# Reshaping a nanobody against a Leptospira OmpA-like domain

The target is an OmpA-like domain-containing protein from Leptospira.

Target sequence: MVESVVYFQAGESKLEHQQILKLKEWMSPFLNQNLDSVLLVGSADRSGNLAKNRKLVKERIQNIRQVLLSLGIDSQVLQSESLEPIFGRTAEERKLFRSVGIKLSISE

Starting nanobody, numbered sequentially like the target: QVQLVESGGGSVQAGGSLRLSCAASGSISSLSLVGWFRQAPGKEREGVAALYIDDGSTYYADSVKGRFTVSLDNAKNTVYLQMNSLKPEDTALYYCAAWELDPRRGHPNPDNVYWGQGTQVTVSA

In silico complex, binder last:
Amino acid sequence: MVESVVYFQAGESKLEHQQILKLKEWMSPFLNQNLDSVLLVGSADRSGNLAKNRKLVKERIQNIRQVLLSLGIDSQVLQSESLEPIFGRTAEERKLFRSVGIKLSISE
Amino acid sequence: QVQLVESGGGSVQAGGSLRLSCAASGSISSLSLVGWFRQAPGKEREGVAALYIDDGSTYYADSVKGRFTVSLDNAKNTVYLQMNSLKPEDTALYYCAAWELDPRRGHPNPDNVYWGQGTQVTVSA
């Protein structure tokens, strides 16, 4: 299972330019594989407004999705899962929950 | 801090073989994924092979599949790229890259990457 993760700042759903470049670099060796699916798992920390945090989760997923589409990944293999915002006990746990996980399923 | 040093580049005639080495040093216990990339003049850098350190899984670009083999020597902390049946279109500057594990997730973080300086491969017709 090929997996990675992208982190976001509190309240932010946009990727910085350098994050986009590094994600593309990480994806590069896998782009010509037989991708069965690409699963994007979005999350947010639960602090603050819950409806806003649910919106952040969906926006984070969409922004990662746009990067992957720009690399030529077929939209039919892209899947997404929005997690309910997660309560973090420490500042470090809350940073972990501001993320999108990326899971590649590659046949052969 | 991690340092990667490529070696083994050179000039070879089409049909020939070369083996590239990527020696890792420094705080390398957190490295999880190693990739080989190449950049030809006027083109974007592309990933050609990758190896997961923990289970040895390998991945190859279609353009090199069957001709290139990536392997790991854990005792020497070195990843190799064996390149056989070389073609002029394989001419490029070859880089190795290594990604650290994300300590809380147990898989690579794209932001935590180290690059080598590159080694030139030239394949003449």

Every structure and binding outcome here is a computed prediction, and none comes from an assay.

## Round 1: What comes of L to I at position 31, H to L at 107 and D to L at 111?

The binder's L31, in CDR1, has no lasting target contact. In CDR3, H107 lies against target E3, S4 and V5, while D111 rests on target K22 and hydrogen-bonds to it through the backbone.

Prediction: Computed binding goes down sharply, with no reliable pose. Removing a negative charge beside the target's lysine may contribute.

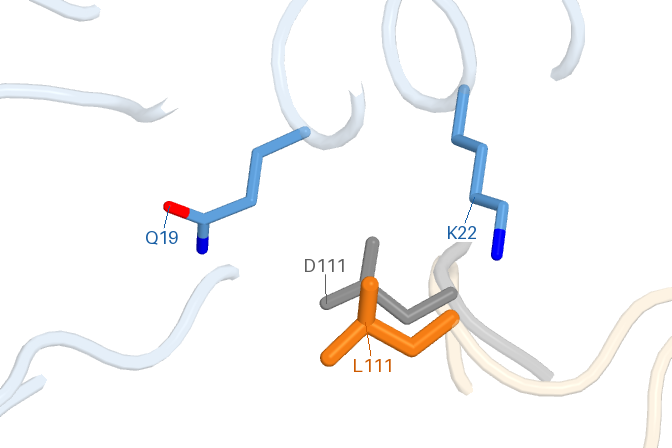
D to L at 111 near target Q19 and K22, with the old side chain gray, the new one orange and target residues blue. Each close-up shows one of several predicted models, with close polar atoms joined by dashes; a bond that most other predictions lack is treated as absent in the text.

## Round 2: How do Y to V at position 59 and R to Y at 104 fare?

The binder's Y59, in CDR2, nestles against target V2, F30, Q33 and I106. Its R104 forms a salt bridge with target E92 and touches L96.

Prediction: The variant ranks far lower and has no dependable placement. Valine probably cannot span the tyrosine's largely hydrophobic patch, and the salt bridge is given up too.

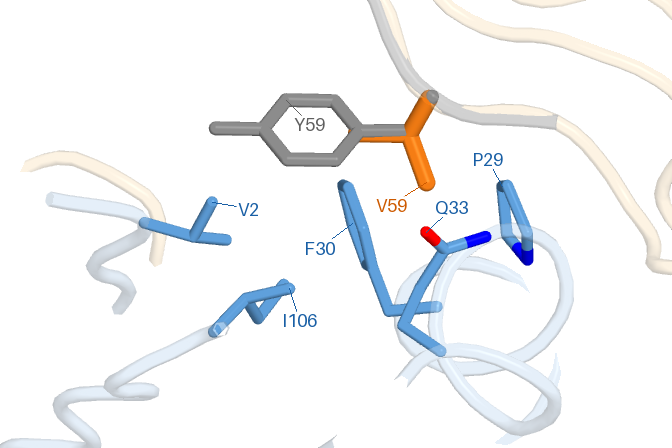
Y to V at 59, with target V2, F30, Q33 and I106.

## Round 3: What about Y to W at position 52 and Y to R at 59?

Both binder tyrosines sit in CDR2 and touch target V2, with Y59 also covering F30, Q33 and I106.

Prediction: Predicted binding is greatly reduced, and the pose is uncertain. Arginine may suit this greasy surface poorly, or tryptophan may crowd it.

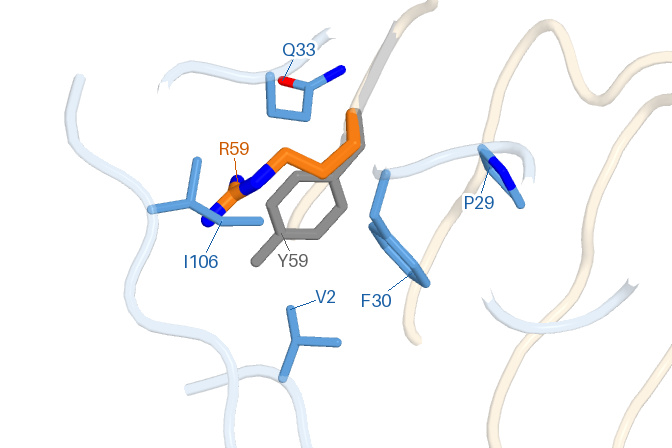
Y to R at 59, with target V2, F30 and I106.

## Round 4: What follows from Y to V at position 52, D to E at 102 and N to S at 109?

The binder's Y52 leans on target V2. In CDR3, D102 touches and hydrogen-bonds to target Y7, while N109 only grazes S4, V5 and Y7.

Prediction: Computed binding goes up, and all three changes enter the running best. The new V52 just brushes target M1 and V2, and E102 has no steady partner, but S109 hydrogen-bonds to the backbone of target V5.

Elsewhere, binder P108 pairs backbones with target V5, binder P110 reaches target V6, and binder D55 bonds to the backbone of target M1. The binder's R105 lets go of target V5, L96 and S99. A closer fit between CDR3 and the target's first strand may explain the gain, though no single change can be credited.

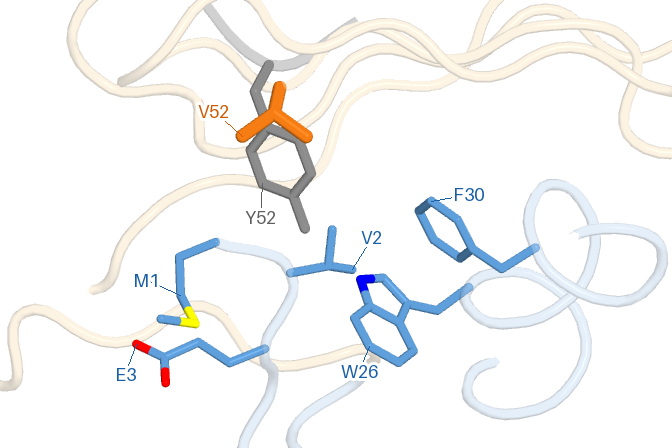
Y to V at 52, with target M1, V2 and F30.

## Round 5: How do L to K at position 33 and Y to N at 59 play out?

The binder's L33, in CDR1, sits against target F30, which Y59 also touches.

Prediction: The pair is computed to be strongly unfavorable, leaving no trustworthy pose. Charged and small polar side chains are probably poor cover for a phenylalanine ring.

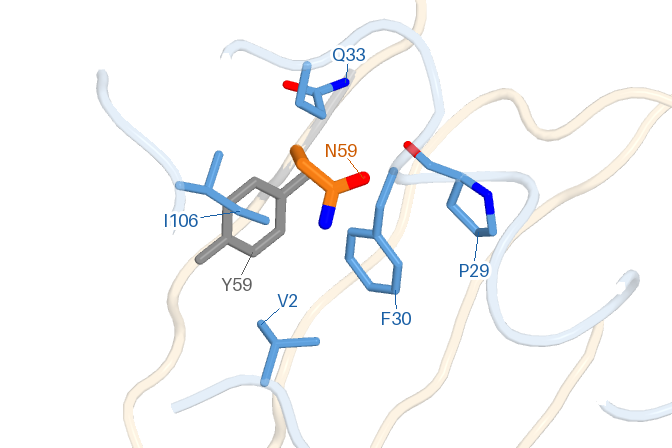
Y to N at 59, with target V2, F30 and Q33.

## Round 6: What happens with P to L at position 110 and D to E at 111?

The binder's P110 lies between the target's first strand (S4, V6) and a helix (K22, L23, W26). Its neighbor D111 now only skims target Q19 and K22.

Prediction: Predicted binding is improved, and the running best takes both changes. The new L110 keeps the proline's contacts and adds backbone hydrogen bonds to target S4 and V5. E111 rests against target Q19 and K22, hydrogen-bonding to both, the latter through the backbone. Binder residues 107 to 109 release target V5.

Unlike proline, leucine has a backbone NH to offer a strand, and glutamate reaches farther than aspartate. Either or both could drive the gain.

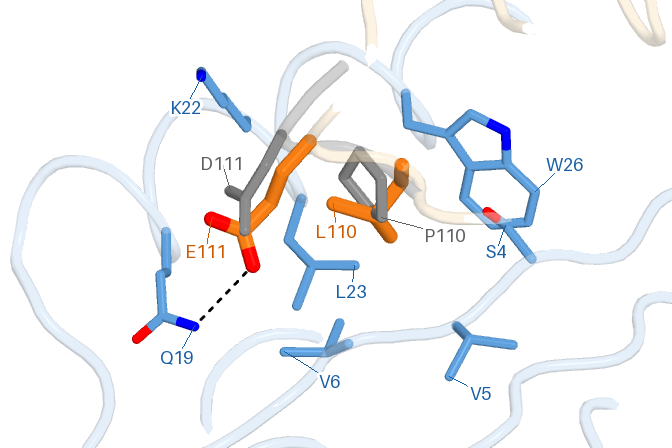
P to L at 110 and D to E at 111, with target S4, V5, Q19, K22 and W26.

## Round 7: What about L to F at position 33, V to I at 52 and L to F at 110?

The binder's L33 meets target F30, V52 grazes target M1 and V2, and L110 fills the groove between the target's strand and helix.

Prediction: This design ranks far below the running best, with no settled pose. All three side chains grow while staying hydrophobic, so crowding is a plausible cause.

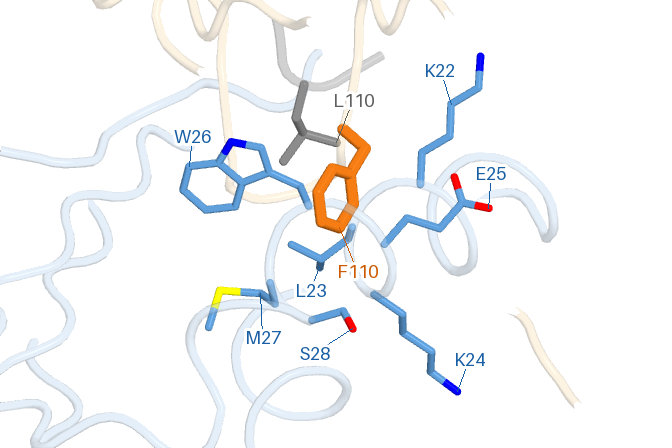
L to F at 110, with target K22, L23 and W26.

## Round 8: What comes of D to W at position 55, Y to Q at 59 and L to I at 110?

The binder's D55, in CDR2, bonds to the backbone of target M1. Y59 covers the patch around target F30, and L110 touches target V6, L23 and W26.

Prediction: Computed binding goes down steeply, and no credible pose emerges. Losing the aspartate's bond and the tyrosine's ring could both matter.

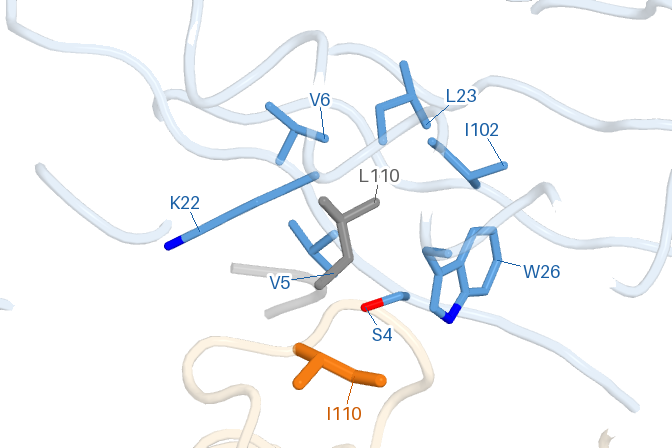
L to I at 110, with target V6, L23 and W26.

## Round 9: How do Y to K at position 59, S to E at 109 and L to F at 110 fare?

The binder's Y59 lies on the target's F30 patch, S109 now rests on target Y7, and L110 occupies the groove.

Prediction: Predicted binding is heavily reduced, with the placement unresolved. Lysine brings charge to a mostly nonpolar patch, and the larger residues at 109 and 110 may strain the loop.

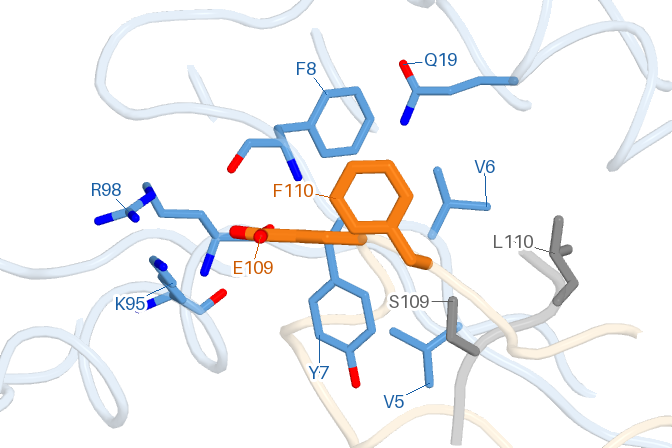
L to F at 110 and S to E at 109, with target V6, Y7 and Q19.

## Round 10: What follows from L to I at position 33, Y to W at 59 and L to E at 110?

The binder's L33 and Y59 share target F30, while L110 contacts target V6, L23 and W26.

Prediction: The combination is computed to be highly unfavorable and yields no convincing pose. Burying glutamate among hydrophobic residues is likely costly, which leaves the two milder swaps hard to judge.

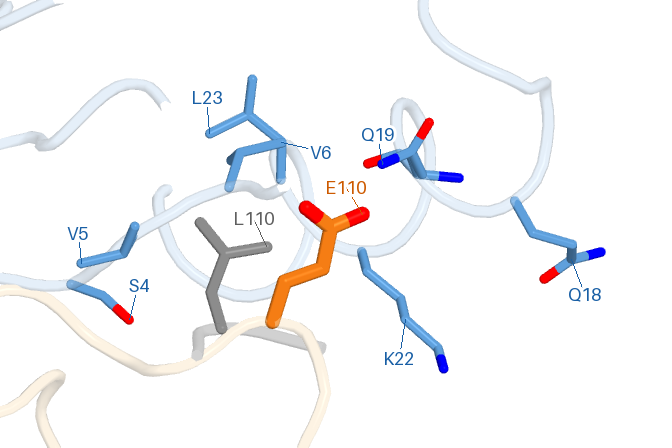
L to E at 110, with target V6, K22 and L23.

## Round 11: What happens with P to L at position 108 and L to D at 110?

The binder's P108 makes a backbone hydrogen bond with target Y7, and L110 bonds to the same strand at S4 and V5.

Prediction: The variant ranks much lower and cannot be placed with confidence. Aspartate likely suits the groove poorly, and losing proline may loosen the loop.

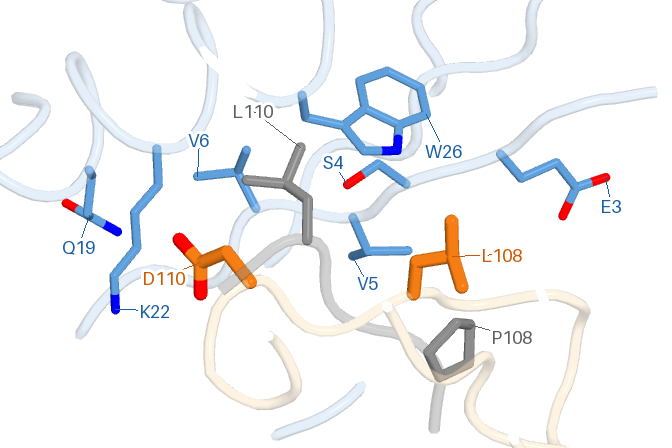
L to D at 110 and P to L at 108, with target S4, V5 and W26.

## Round 12: What about H to Y at position 107, S to G at 109 and L to Y at 110?

The binder's H107 now touches target L96, S109 touches target Y7, and L110 sits beside target W26.

Prediction: Computed binding goes down by a wide margin, without a clear pose. Tyrosine may be too bulky for the groove, and glycine may make CDR3 floppier.

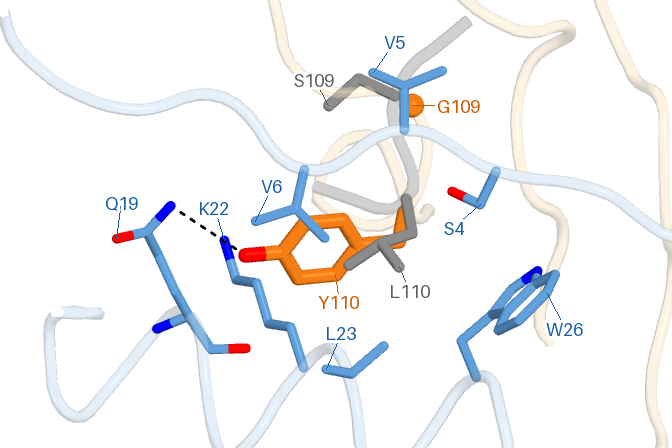
L to Y at 110 and S to G at 109, with target V6, L23 and W26.

## Round 13: How do Y to L at position 59, W to P at 99 and P to N at 108 play out?

The binder's Y59 covers the target's F30 patch. In CDR3, W99 lies against target W26 and P108 bonds to target Y7.

Prediction: Predicted binding is sharply reduced, and no firm pose is found. Two aromatic contacts are given up, and moving a proline probably reshapes the loop.

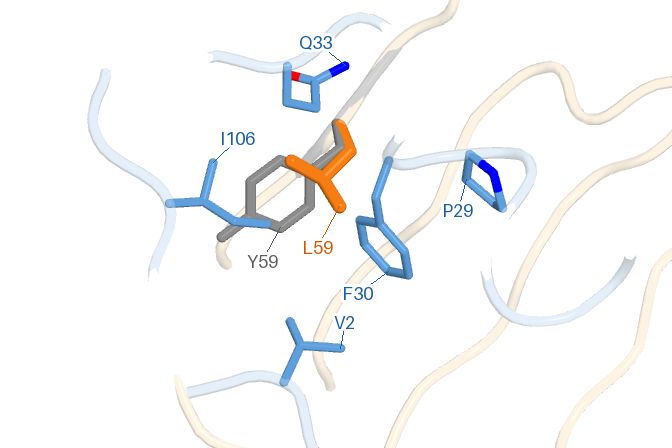
Y to L at 59, with target V2, F30 and I106.

## Round 14: What comes of W to F at position 99, R to G at 105 and H to L at 107?

The binder's W99 meets target W26, R105 no longer has a regular partner, and H107 touches target L96.

Prediction: The design ranks far lower, although it keeps a pose. The new F99 still meets target W26, G105 stays free, and L107 shifts to target V5. Binder R104 forms a salt bridge with target E92, and binder P108 pairs backbones with target V5.

However, binder L110 loses target V6 and its bond to S4, and binder F37 leaves target P29. A poorer seat in the groove may outweigh the new contacts.

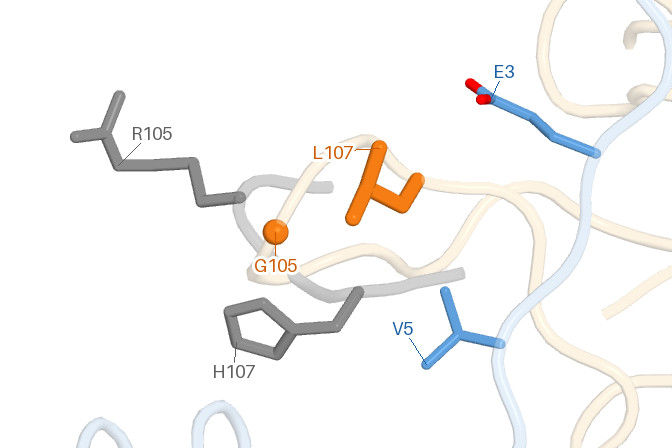
H to L at 107 and R to G at 105, with target E3 and V5.

## Round 15: How do D to I at position 55 and S to R at 109 fare?

The binder's D55 hydrogen-bonds to the backbone of target M1, and S109 rests on target Y7.

Prediction: These changes are computed to be very unfavorable, with no reliable pose. Isoleucine's side chain cannot make the aspartate's bond, though the arginine may share the blame.

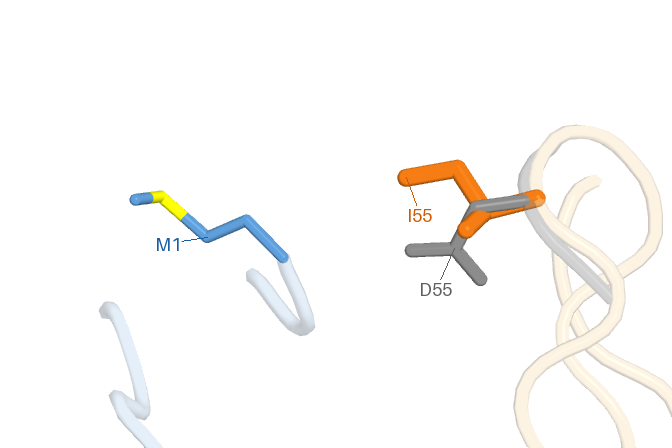
D to I at 55, with target M1.

## Round 16: What follows from Y to I at position 59 and L to G at 110?

The binder's Y59 and L110 cover separate hydrophobic spots, around target F30 and W26 respectively.

Prediction: Computed binding goes down drastically, and the placement is uncertain. Shrinking both side chains probably leaves both spots underfilled.

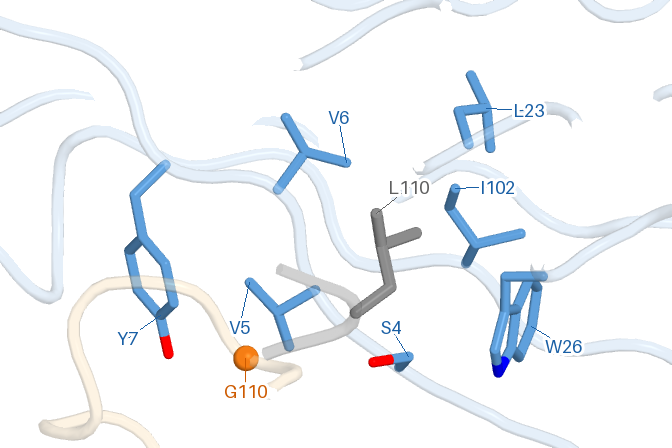
L to G at 110, with target V6, L23 and W26.

## Round 17: What happens with S to R at position 109 and L to I at 110?

The binder's S109 touches target Y7, while L110 fills the groove and bonds to target S4 and V5.

Prediction: Predicted binding is much reduced, yet a pose survives. The new R109 still touches target Y7, and I110 keeps both backbone bonds and most of the packing. Binder R105 gains a bond to target L96, and binder P108 to target S4 and V5. These contacts do not explain the drop.

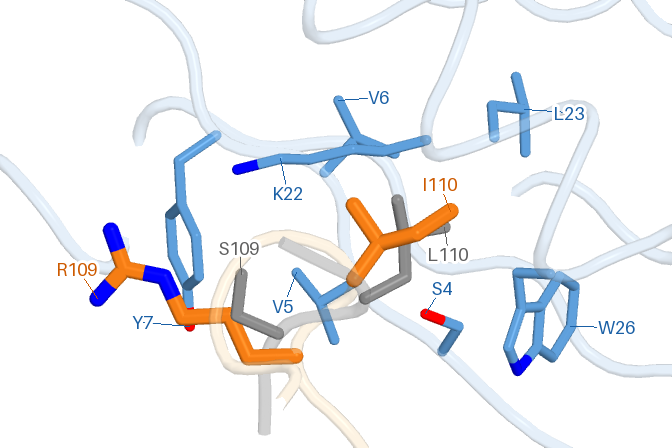
L to I at 110 and S to R at 109, with target V5, Y7 and W26.

## Round 18: What about Y to M at position 59 and E to L at 111?

The binder's Y59 spans the target's F30 patch, and E111 hydrogen-bonds to target Q19 and K22.

Prediction: The variant ranks far lower, with no dependable pose. Methionine lacks the flat ring, and leucine's side chain can neither bond to Q19 nor offset the charge of K22.

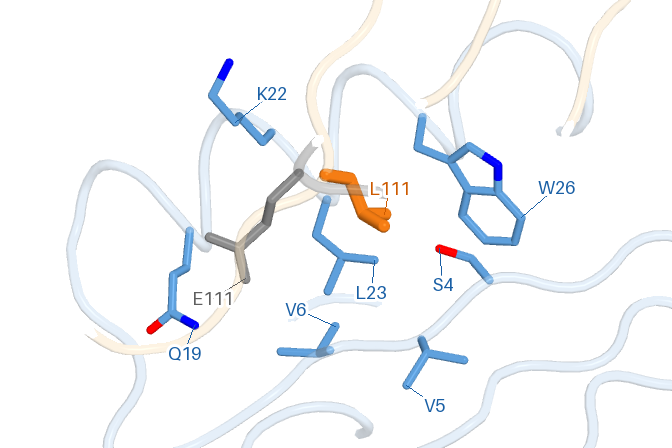
E to L at 111, with target Q19 and K22.

## What this target wants from a binder

The best design comes from round 6 and carries V52, E102, S109, L110 and E111. It ranks far above the start, with moderate confidence in its predicted interface.

Final sequence: QVQLVESGGGSVQAGGSLRLSCAASGSISSLSLVGWFRQAPGKEREGVAALVIDDGSTYYADSVKGRFTVSLDNAKNTVYLQMNSLKPEDTALYYCAAWELEPRRGHPSLENVYWGQGTQVTVSA

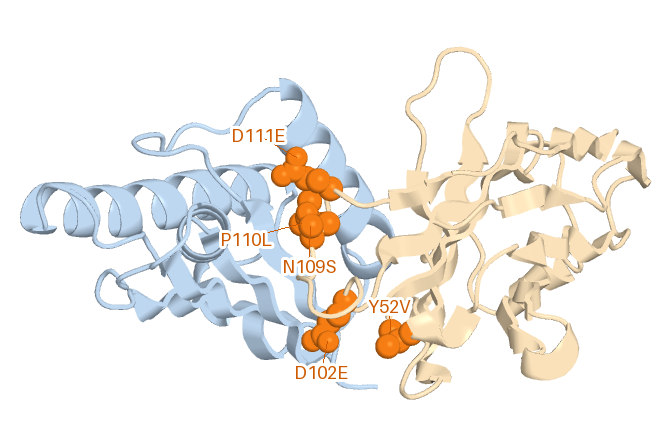
The final complex, with the target pale blue, the binder pale orange and the changed side chains as orange spheres.

The predictions favor a CDR3 that hydrogen-bonds along the target's first strand. They favor leucine at binder position 110, in the groove by target V6, L23 and W26, with a small serine at 109 and glutamate at 111 reaching target Q19 and K22.

They also favor keeping the binder's Y59 and L33 against target F30, W99 against target W26, and D55 by target M1. The binder's framework, never varied, adds F37, R45 and W115 around target E25.

The changes to avoid are replacing binder Y59, putting an aromatic, acidic, glycine or isoleucine residue at 110, and putting leucine at 111. Every such variant ranks far lower, but each carries other changes too, so these preferences are inferred from recurring patterns.